Researcher: A leucine in one of the target's loops meets a phenylalanine from each chain of our antibody Fv. The target is a bacterial DUF192 domain-containing protein.

Its sequence is: MLLVLFLQLEKIEINNKILYVEIADNDQKRTLGLMFRKYLPDSMGMLFIFDSSGIYPFWMKNTYIPLSIAFIDENYKIIDIFDLEPLDETSIFPLKKFRYALEVNRNWFKRNNIKVGDKVKFLFLK

The starting antibody is: VH: EVKLDETGGGLVQPGRPMKLSCVASGFFFRRYFMNWVRQSPEKGLEWVAQIRTESHNYETYYSDSVKGRFTISRDDSKSSVYLQMNNLRAEDMGIYYCTSQLGSKAYWGQGTLVTVSA VL: DVVMTQTPLSLPVSLGDQASISCRSSQSDVDDDYPPLYHWYLQKPGQSPKLLIYKLLGQFSGVPDRFSGSGSGTDFTLKISRVEAEDLGVYFCSQFTYYLYTFGGGTKLEIK

Folding the sequences together gives this model.
Amino acid sequence: MLLVLFLQLEKIEINNKILYVEIADNDQKRTLGLMFRKYLPDSMGMLFIFDSSGIYPFWMKNTYIPLSIAFIDENYKIIDIFDLEPLDETSIFPLKKFRYALEVNRNWFKRNNIKVGDKVKFLFLK
Amino acid sequence: EVKLDETGGGLVQPGRPMKLSCVASGFFFRRYFMNWVRQSPEKGLEWVAQIRTESHNYETYYSDSVKGRFTISRDDSKSSVYLQMNNLRAEDMGIYYCTSQLGSKAYWGQGTLVTVSA
Amino acid sequence: DVVMTQTPLSLPVSLGDQASISCRSSQSDVDDDYPPLYHWYLQKPGQSPKLLIYKLLGQFSGVPDRFSGSGSGTDFTLKISRVEAEDLGVYFCSQFTYYLYTFGGGTKLEIK
Repeated sequence: MLLVLFLQLEKIEINNKILYVEIADNDQKRTLGLMFRKYLPDSMGMLFIFDSSGIYPFWMKNTYIPLSIAFIDENYKIIDIFDLEPLDETSIFPLKKFRYALEVNRNWFKRNNIKVGDKVKFLFLK
Repeated sequence: EVKLDETGGGLVQPGRPMKLSCVASGFFFRRYFMNWVRQSPEKGLEWVAQIRTESHNYETYYSDSVKGRFTISRDDSKSSVYLQMNNLRAEDMGIYYCTSQLGSKAYWGQGTLVTVSA
Repeated sequence: DVVMTQTPLSLPVSLGDQASISCRSSQSDVDDDYPPLYHWYLQKPGQSPKLLIYKLLGQFSGVPDRFSGSGSGTDFTLKISRVEAEDLGVYFCSQFTYYLYTFGGGTKLEIK
């Protein structure tokens, strides 16, 4: 019998705001992302972690929630922010290499006065 | 349907100013960096200027051939980008395209002709 | 300053021929954090340029089967396996880094 594990959230902080994130740190999790979800609480997001700095395309295939995405370099600095349209299969990528990406509800960055250049604290790292 | 519609071109005398406008529709304009690119028989395609988004503090960049004479600006509420061209020269003549790129997609308008003649 | 050099300037073909167009960027150093994005455009008479393919981090994307890209570093080639009438026009390559767009001089693909 397989043991059913509950998904655990990790904690990050940006501009004194706490966000609880699911972690996508392998190909399967990153490919699935927030696909098929109908709802994402404003206190939650998804943090994508890549093995190295690079340019990795993102899209909204099978993704119904209006999202914003922040691309984050290996120094934990936000280098770009885009809005993502539901079901849009256009590949989106920034001009600069990044190590992490953070998806949140549409306008969450704007509502919290979060801009390019801001630092992200990964409170789950030691 | 994505559309970029340039206006404001025409005949202008050397040393005089002209302002180009480009109105966008069919896409979320405020997420896109916007550019002006011009085309002439002598020089082919030549990038002129770029303006970035609100999240990039609307930073602007210019080719050396127009720096100090041209000013790019945008109004996100009108989905529009502008090019103020001062002290026009014969080498500024050509078709001016408003263009944008987001990831795997690139959008170009049909262009507006700028003729510089005495 | 970056210079994009295209060869040949004119490429006369017969329909069904293979065609190859080369582009070289003069940029010898690239900011490691801002990898160059390369484009190939086709401009038909009376039209604006249309994006065919792009290259990012060594990977080509876009376009129908008949178009392919190859090359490494600052040298790259667009290949057309079987030229059709709709492929005729002027091909431009370009490089984009950080903010700077630079265009090649163009290659006219035309009937012999």

Modeller: Every structure and binding outcome here is computed, not measured. That leucine is L95. Antibody residues carry H: or L: for heavy or light chain, target residues have no prefix, and numbering is sequential along each chain.

Researcher: What about H:F28→Y/H:S55→K, in CDR-H1 and CDR-H2?

Modeller: The pair is predicted to be harmless, but no better. H:K55 forms a salt bridge with D80 and a hydrogen bond to I81's backbone, while H:Y28 finds no lasting partner. The working design remains the starting one.

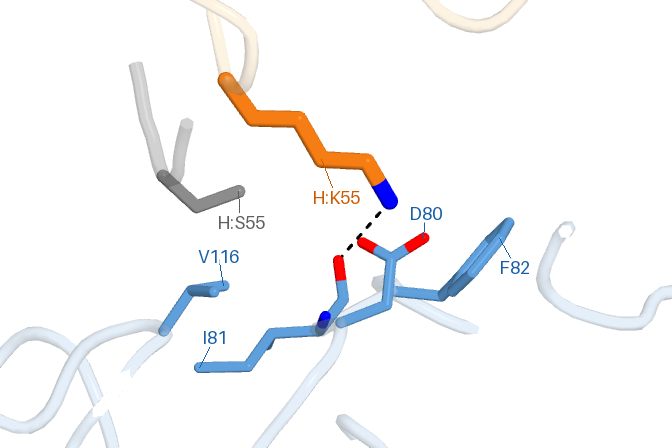
H:S55→K near D80 and I81, with the old side chain gray, the new one orange and target residues blue. Dashes in these pictures mark polar contacts in a single prediction; some don't hold up in repeat predictions, and the text doesn't count them.

Researcher: And H:G103→F/L:Y34→L, in CDR-H3 and CDR-L1?

Modeller: This trial underperforms in silico, with no reliable binding arrangement. The glycine grazes S91 and F93, and the tyrosine rests against K96. Added bulk or lost aromatic packing could be responsible.

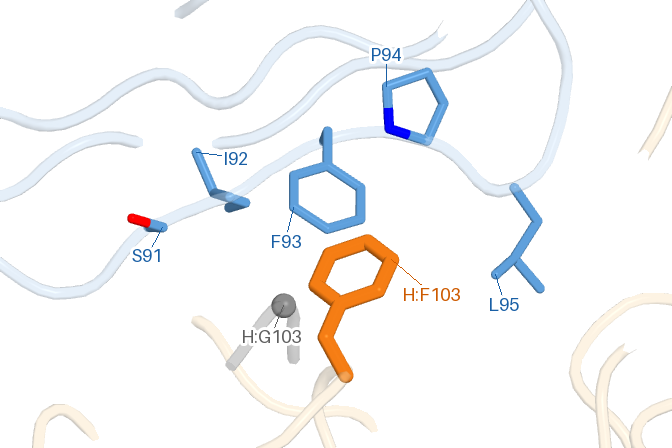
H:G103→F near S91, I92 and F93.

Researcher: How does H:F28→T/H:S55→P fare?

Modeller: It is predicted to boost binding greatly and becomes the working design. Both original residues only brush the target. H:T28 now hydrogen-bonds to E85, while H:P55 packs against I81 and makes a backbone hydrogen bond with V116. H:E54 and H:N57 also engage K115, and H:R31 pairs with D88. Proline may steady CDR-H2, though neither replacement is isolated.

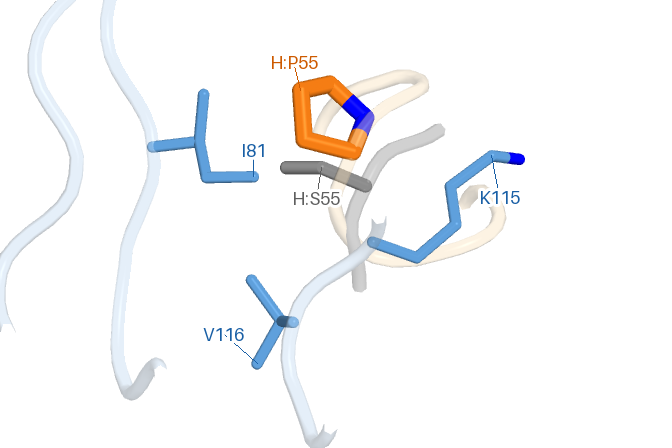
H:S55→P near I81, K115 and V116.

Researcher: What follows from H:R31→S/H:P55→I, in the same two loops?

Modeller: They are predicted to diminish binding. Serine gives up arginine's D88 salt bridge and its hydrogen bond to D83's backbone. Isoleucine still touches I81 but loses the V116 bond, and H:E54 switches from K115 to K110.

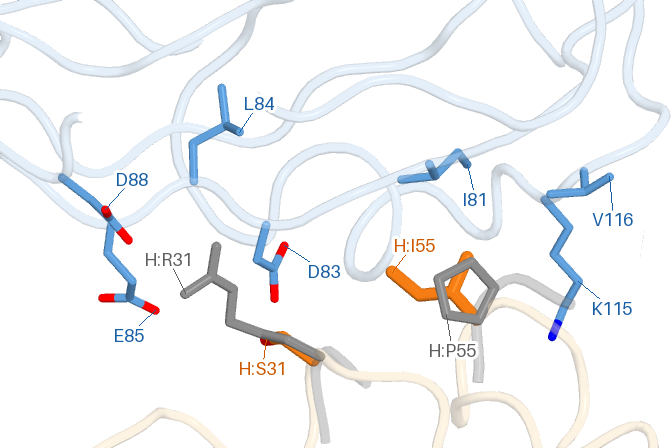
H:R31→S/H:P55→I near I81, D83, D88 and V116.

Researcher: Consider H:H56→N/H:S104→P, in CDR-H2 and CDR-H3.

Modeller: The combination is predicted to be harmful. Asparagine preserves histidine's contacts with D80 and V116. Proline packs against F93 but, lacking both a hydroxyl and a backbone NH, drops serine's hydrogen bonds to S91. That seems the likelier cost.

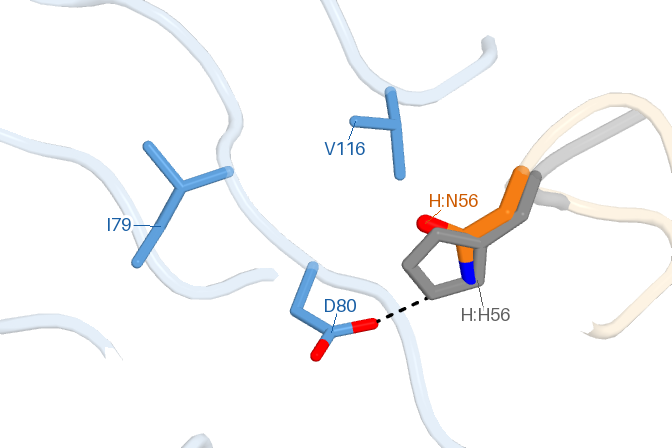
H:H56→N near D80 and V116.

Researcher: What about H:R31→K/L:Y98→T, the latter in CDR-L3?

Modeller: It underperforms badly in silico, and no dependable complex emerges. Lysine keeps the charge but lacks arginine's broad hydrogen-bonding group, while the replaced tyrosine only skims L95. The cause is unresolved.

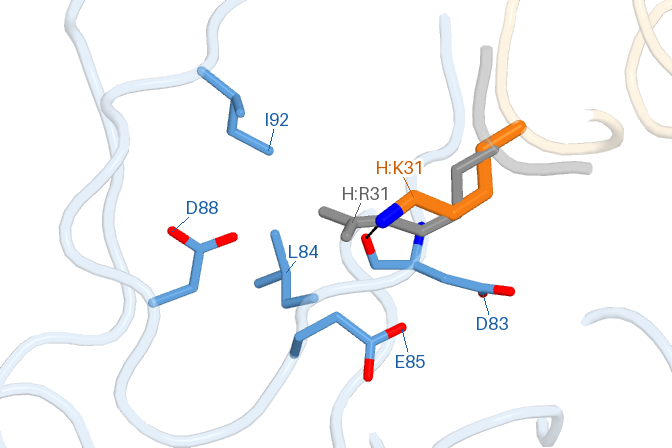
H:R31→K near D83 and D88.

Researcher: And H:R31→T with CDR-L1's L:D32→S?

Modeller: These are predicted to be harmless, without displacing the working design. Threonine retains packing against D83 but forfeits the D88 bridge, and L:S32 loses a backbone-mediated bond to K97. Arginine therefore seems dispensable, at least in this combination.

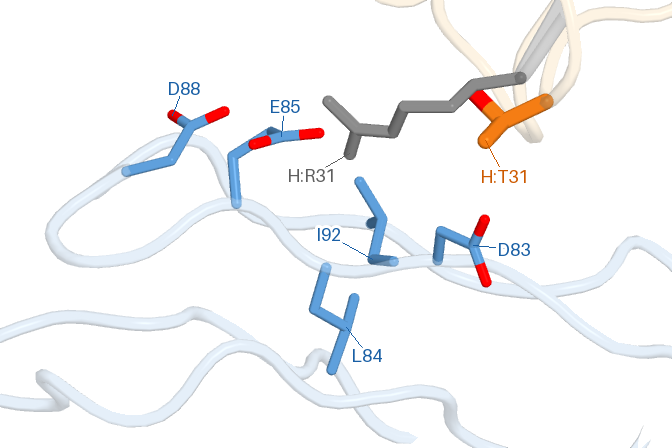
H:R31→T near D83 and D88.

Researcher: How about H:P55→I alongside H:K105→P in CDR-H3?

Modeller: Binding is predicted to diminish sharply. Isoleucine again loses the V116 bond, its neighbours release K115, and H:P105 abandons lysine's hydrogen bond and packing with T90. Both isoleucine trials disturb CDR-H2 contacts, suggesting proline helps position that loop.

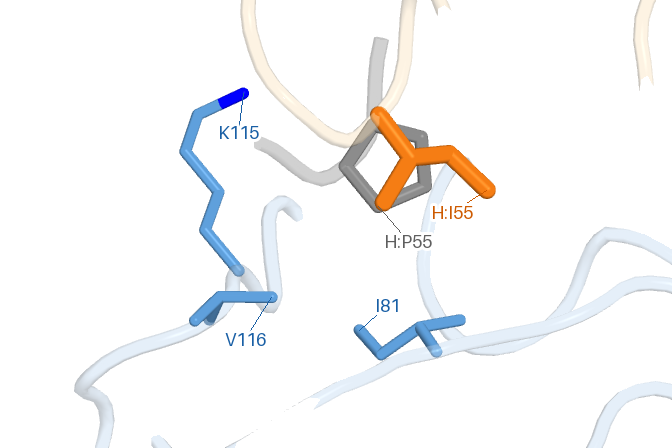
H:P55→I near I81, K115 and V116.

Researcher: What happens with H:S104→F/L:Y34→V?

Modeller: The pair underperforms in silico. Like proline earlier, phenylalanine trades the S91 hydrogen bonds for F93 packing, apparently a poor exchange. Valine still reaches K96, but neighbouring L:D33 no longer does.

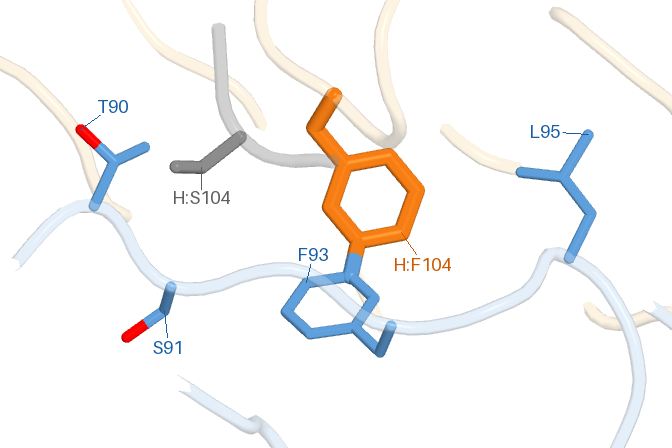
H:S104→F near S91 and F93.

Researcher: Take H:R30→H/L:F96→Y, in CDR-H1 and CDR-L3.

Modeller: This is predicted to be helpful and joins the working design. H:R30 forms a salt bridge with D83 but lies near the positive R106. Histidine keeps a hydrogen bond to D83, probably with less repulsion. Tyrosine packs against L95 as phenylalanine does, and may also contribute.

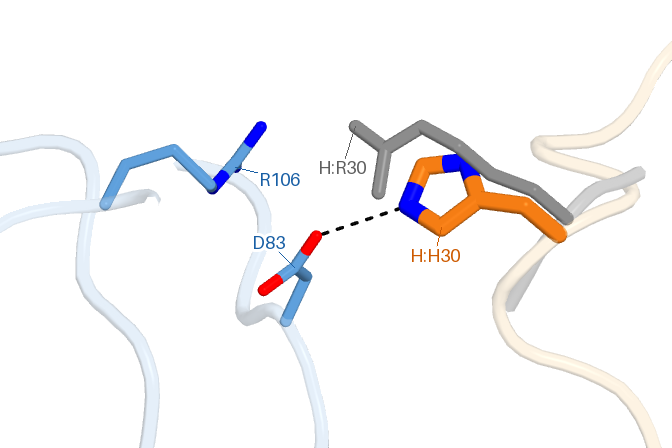
H:R30→H near D83 and R106.

Researcher: And H:H30→G/H:G103→D?

Modeller: Together they are predicted to be very harmful, leaving no trustworthy placement on the target. Glycine cannot supply histidine's bond to D83, and aspartate introduces charge beside the hydrophobic I92 and F93. Either could matter.

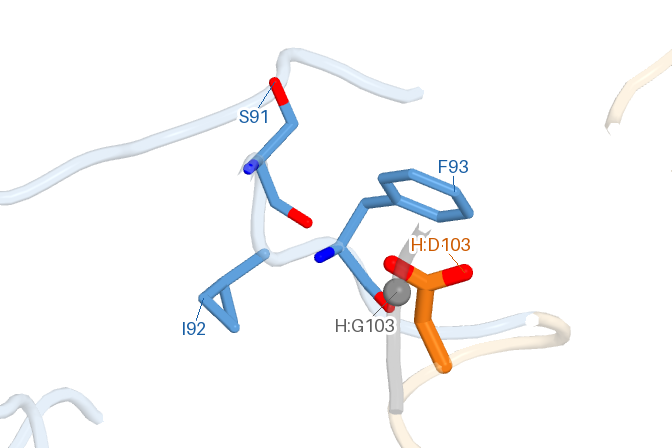
H:G103→D laid onto the working design's pose, near S91, I92 and F93.

Researcher: What of H:L102→Q/L:D33→V, in CDR-H3 and CDR-L1?

Modeller: In silico, it underperforms by a wide margin. Valine keeps aspartate's K96 packing and backbone bond with K97. Glutamine retains F82 but loses I92, and H:R31 lets go of D88. A polar group may suit that hydrophobic patch poorly.

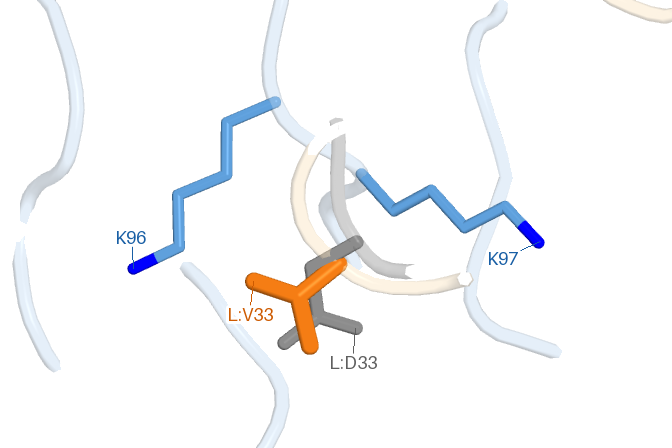
L:D33→V near K96 and K97.

Researcher: How do the CDR-L1 neighbours L:Y34→W/L:P35→V do?

Modeller: They strongly outperform the working design in silico and are carried forward. Tryptophan's larger ring spans L95 as well as K96. Valine retains packing against I55 and K97 and adds a backbone hydrogen bond with L95, plausibly through the NH that proline lacks. L:L37 also reaches L95. The gain comes despite H:L102 leaving F82 and I92, H:R31 exchanging D88 for F82, and L:D33 approaching the like-charged E74.

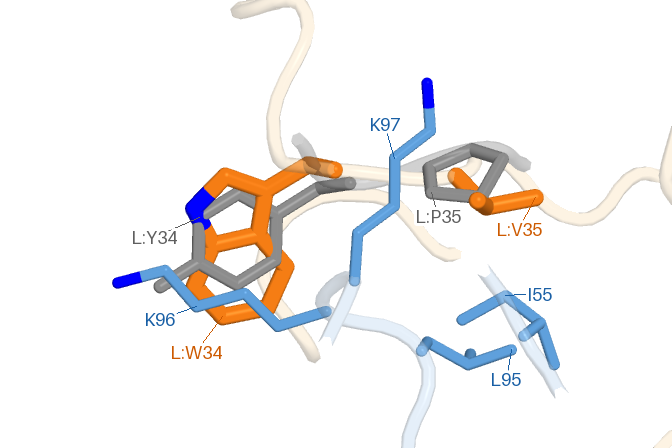
L:Y34→W/L:P35→V near I55, L95, K96 and K97.

Researcher: What about H:P55→E with CDR-L3's L:Y99→N?

Modeller: A large drop in binding is predicted. Glutamate keeps the V116 bond but loses I81 packing, and H:E54 releases K115. The shorter asparagine gives up tyrosine's hydrogen bonds to D80 and L95's backbone, along with its L95 packing.

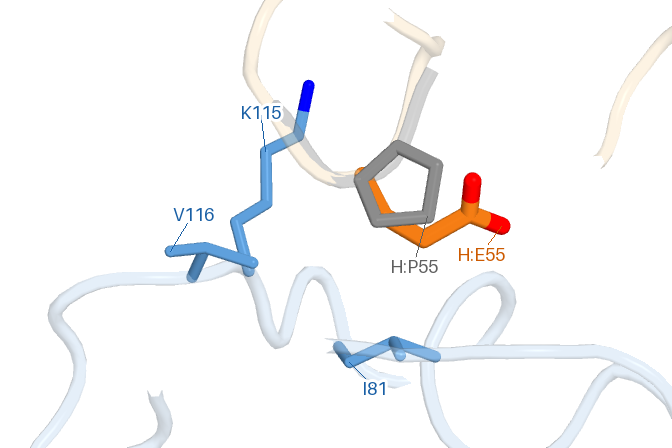
H:P55→E near I81, K115 and V116.

Researcher: And H:G103→D with L:L56→I in CDR-L2?

Modeller: This combination is predicted to be harmful. Isoleucine packs against F93 just as leucine does. Where glycine has no stable contact, aspartate merely grazes T90 and I92. Meanwhile, H:R31 and L:Y99 lose hydrogen bonds to the target's backbone, perhaps reflecting a shifted fit.

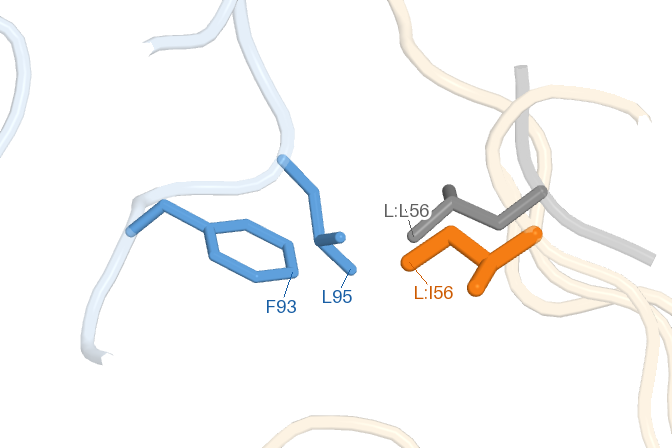
L:L56→I near F93 and L95.

Researcher: What does H:G103→R/L:L56→I give?

Modeller: It also underperforms in silico. Arginine only brushes S91 and F93, and isoleucine keeps its F93 contact. The contacts do not explain the decline, and the shared L:L56→I could contribute in both trials.

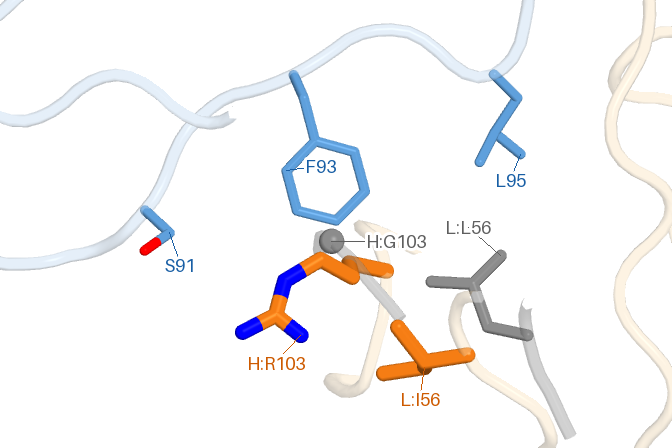
H:G103→R/L:L56→I near S91, F93 and L95.

Researcher: And H:G103→K/L:L57→G, in CDR-H3 and CDR-L2?

Modeller: Binding is predicted to diminish greatly. Lysine gains a D88 salt bridge and packs against T90 and I92, but H:H30 loses D83, while H:R31 leaves F82 and approaches R106. L:57 has no steady contact before or after. The new bridge may come at CDR-H1's expense.

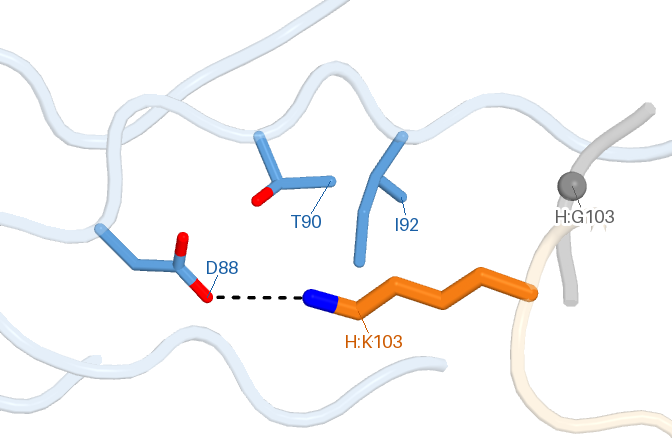
H:G103→K near D88, T90 and I92.

Researcher: Which design is best overall?

Modeller: The one carrying H:F28→T/H:R30→H/H:S55→P/L:Y34→W/L:P35→V/L:F96→Y. It far outperforms the start in silico, with a confidently predicted interface.

Its sequence is: VH: EVKLDETGGGLVQPGRPMKLSCVASGFTFHRYFMNWVRQSPEKGLEWVAQIRTEPHNYETYYSDSVKGRFTISRDDSKSSVYLQMNNLRAEDMGIYYCTSQLGSKAYWGQGTLVTVSA VL: DVVMTQTPLSLPVSLGDQASISCRSSQSDVDDDWVPLYHWYLQKPGQSPKLLIYKLLGQFSGVPDRFSGSGSGTDFTLKISRVEAEDLGVYFCSQYTYYLYTFGGGTKLEIK

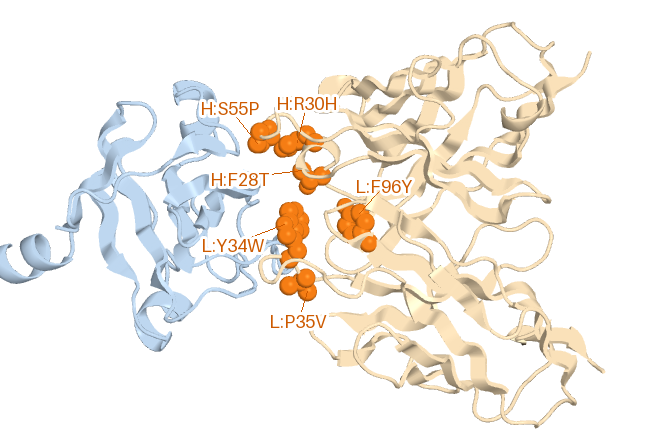
The whole final complex, with the target pale blue, the antibody pale orange and side chains differing from the start as orange spheres.

Researcher: What does this target want from a binder?

Modeller: The predictions favor surrounding L95 with aromatics at L:34, L:96 and L:99, supported by leucine at L:37. They favor valine at L:35, whose backbone bonds to the L95–K97 loop, as does that of L:33. Along the target's strands, they favor proline at H:55 against I81, histidines at H:30 and H:56 for D83 and D80, and nearby glutamate at H:54 for K115.

They disfavor positive charge near R106, polar replacement of H:L102 and trading H:S104's hydrogen bonds for packing. Glycine looks safest at H:103, since every trial replacing it underperforms in silico. All replacements come in pairs, however, so these individual preferences remain inferences.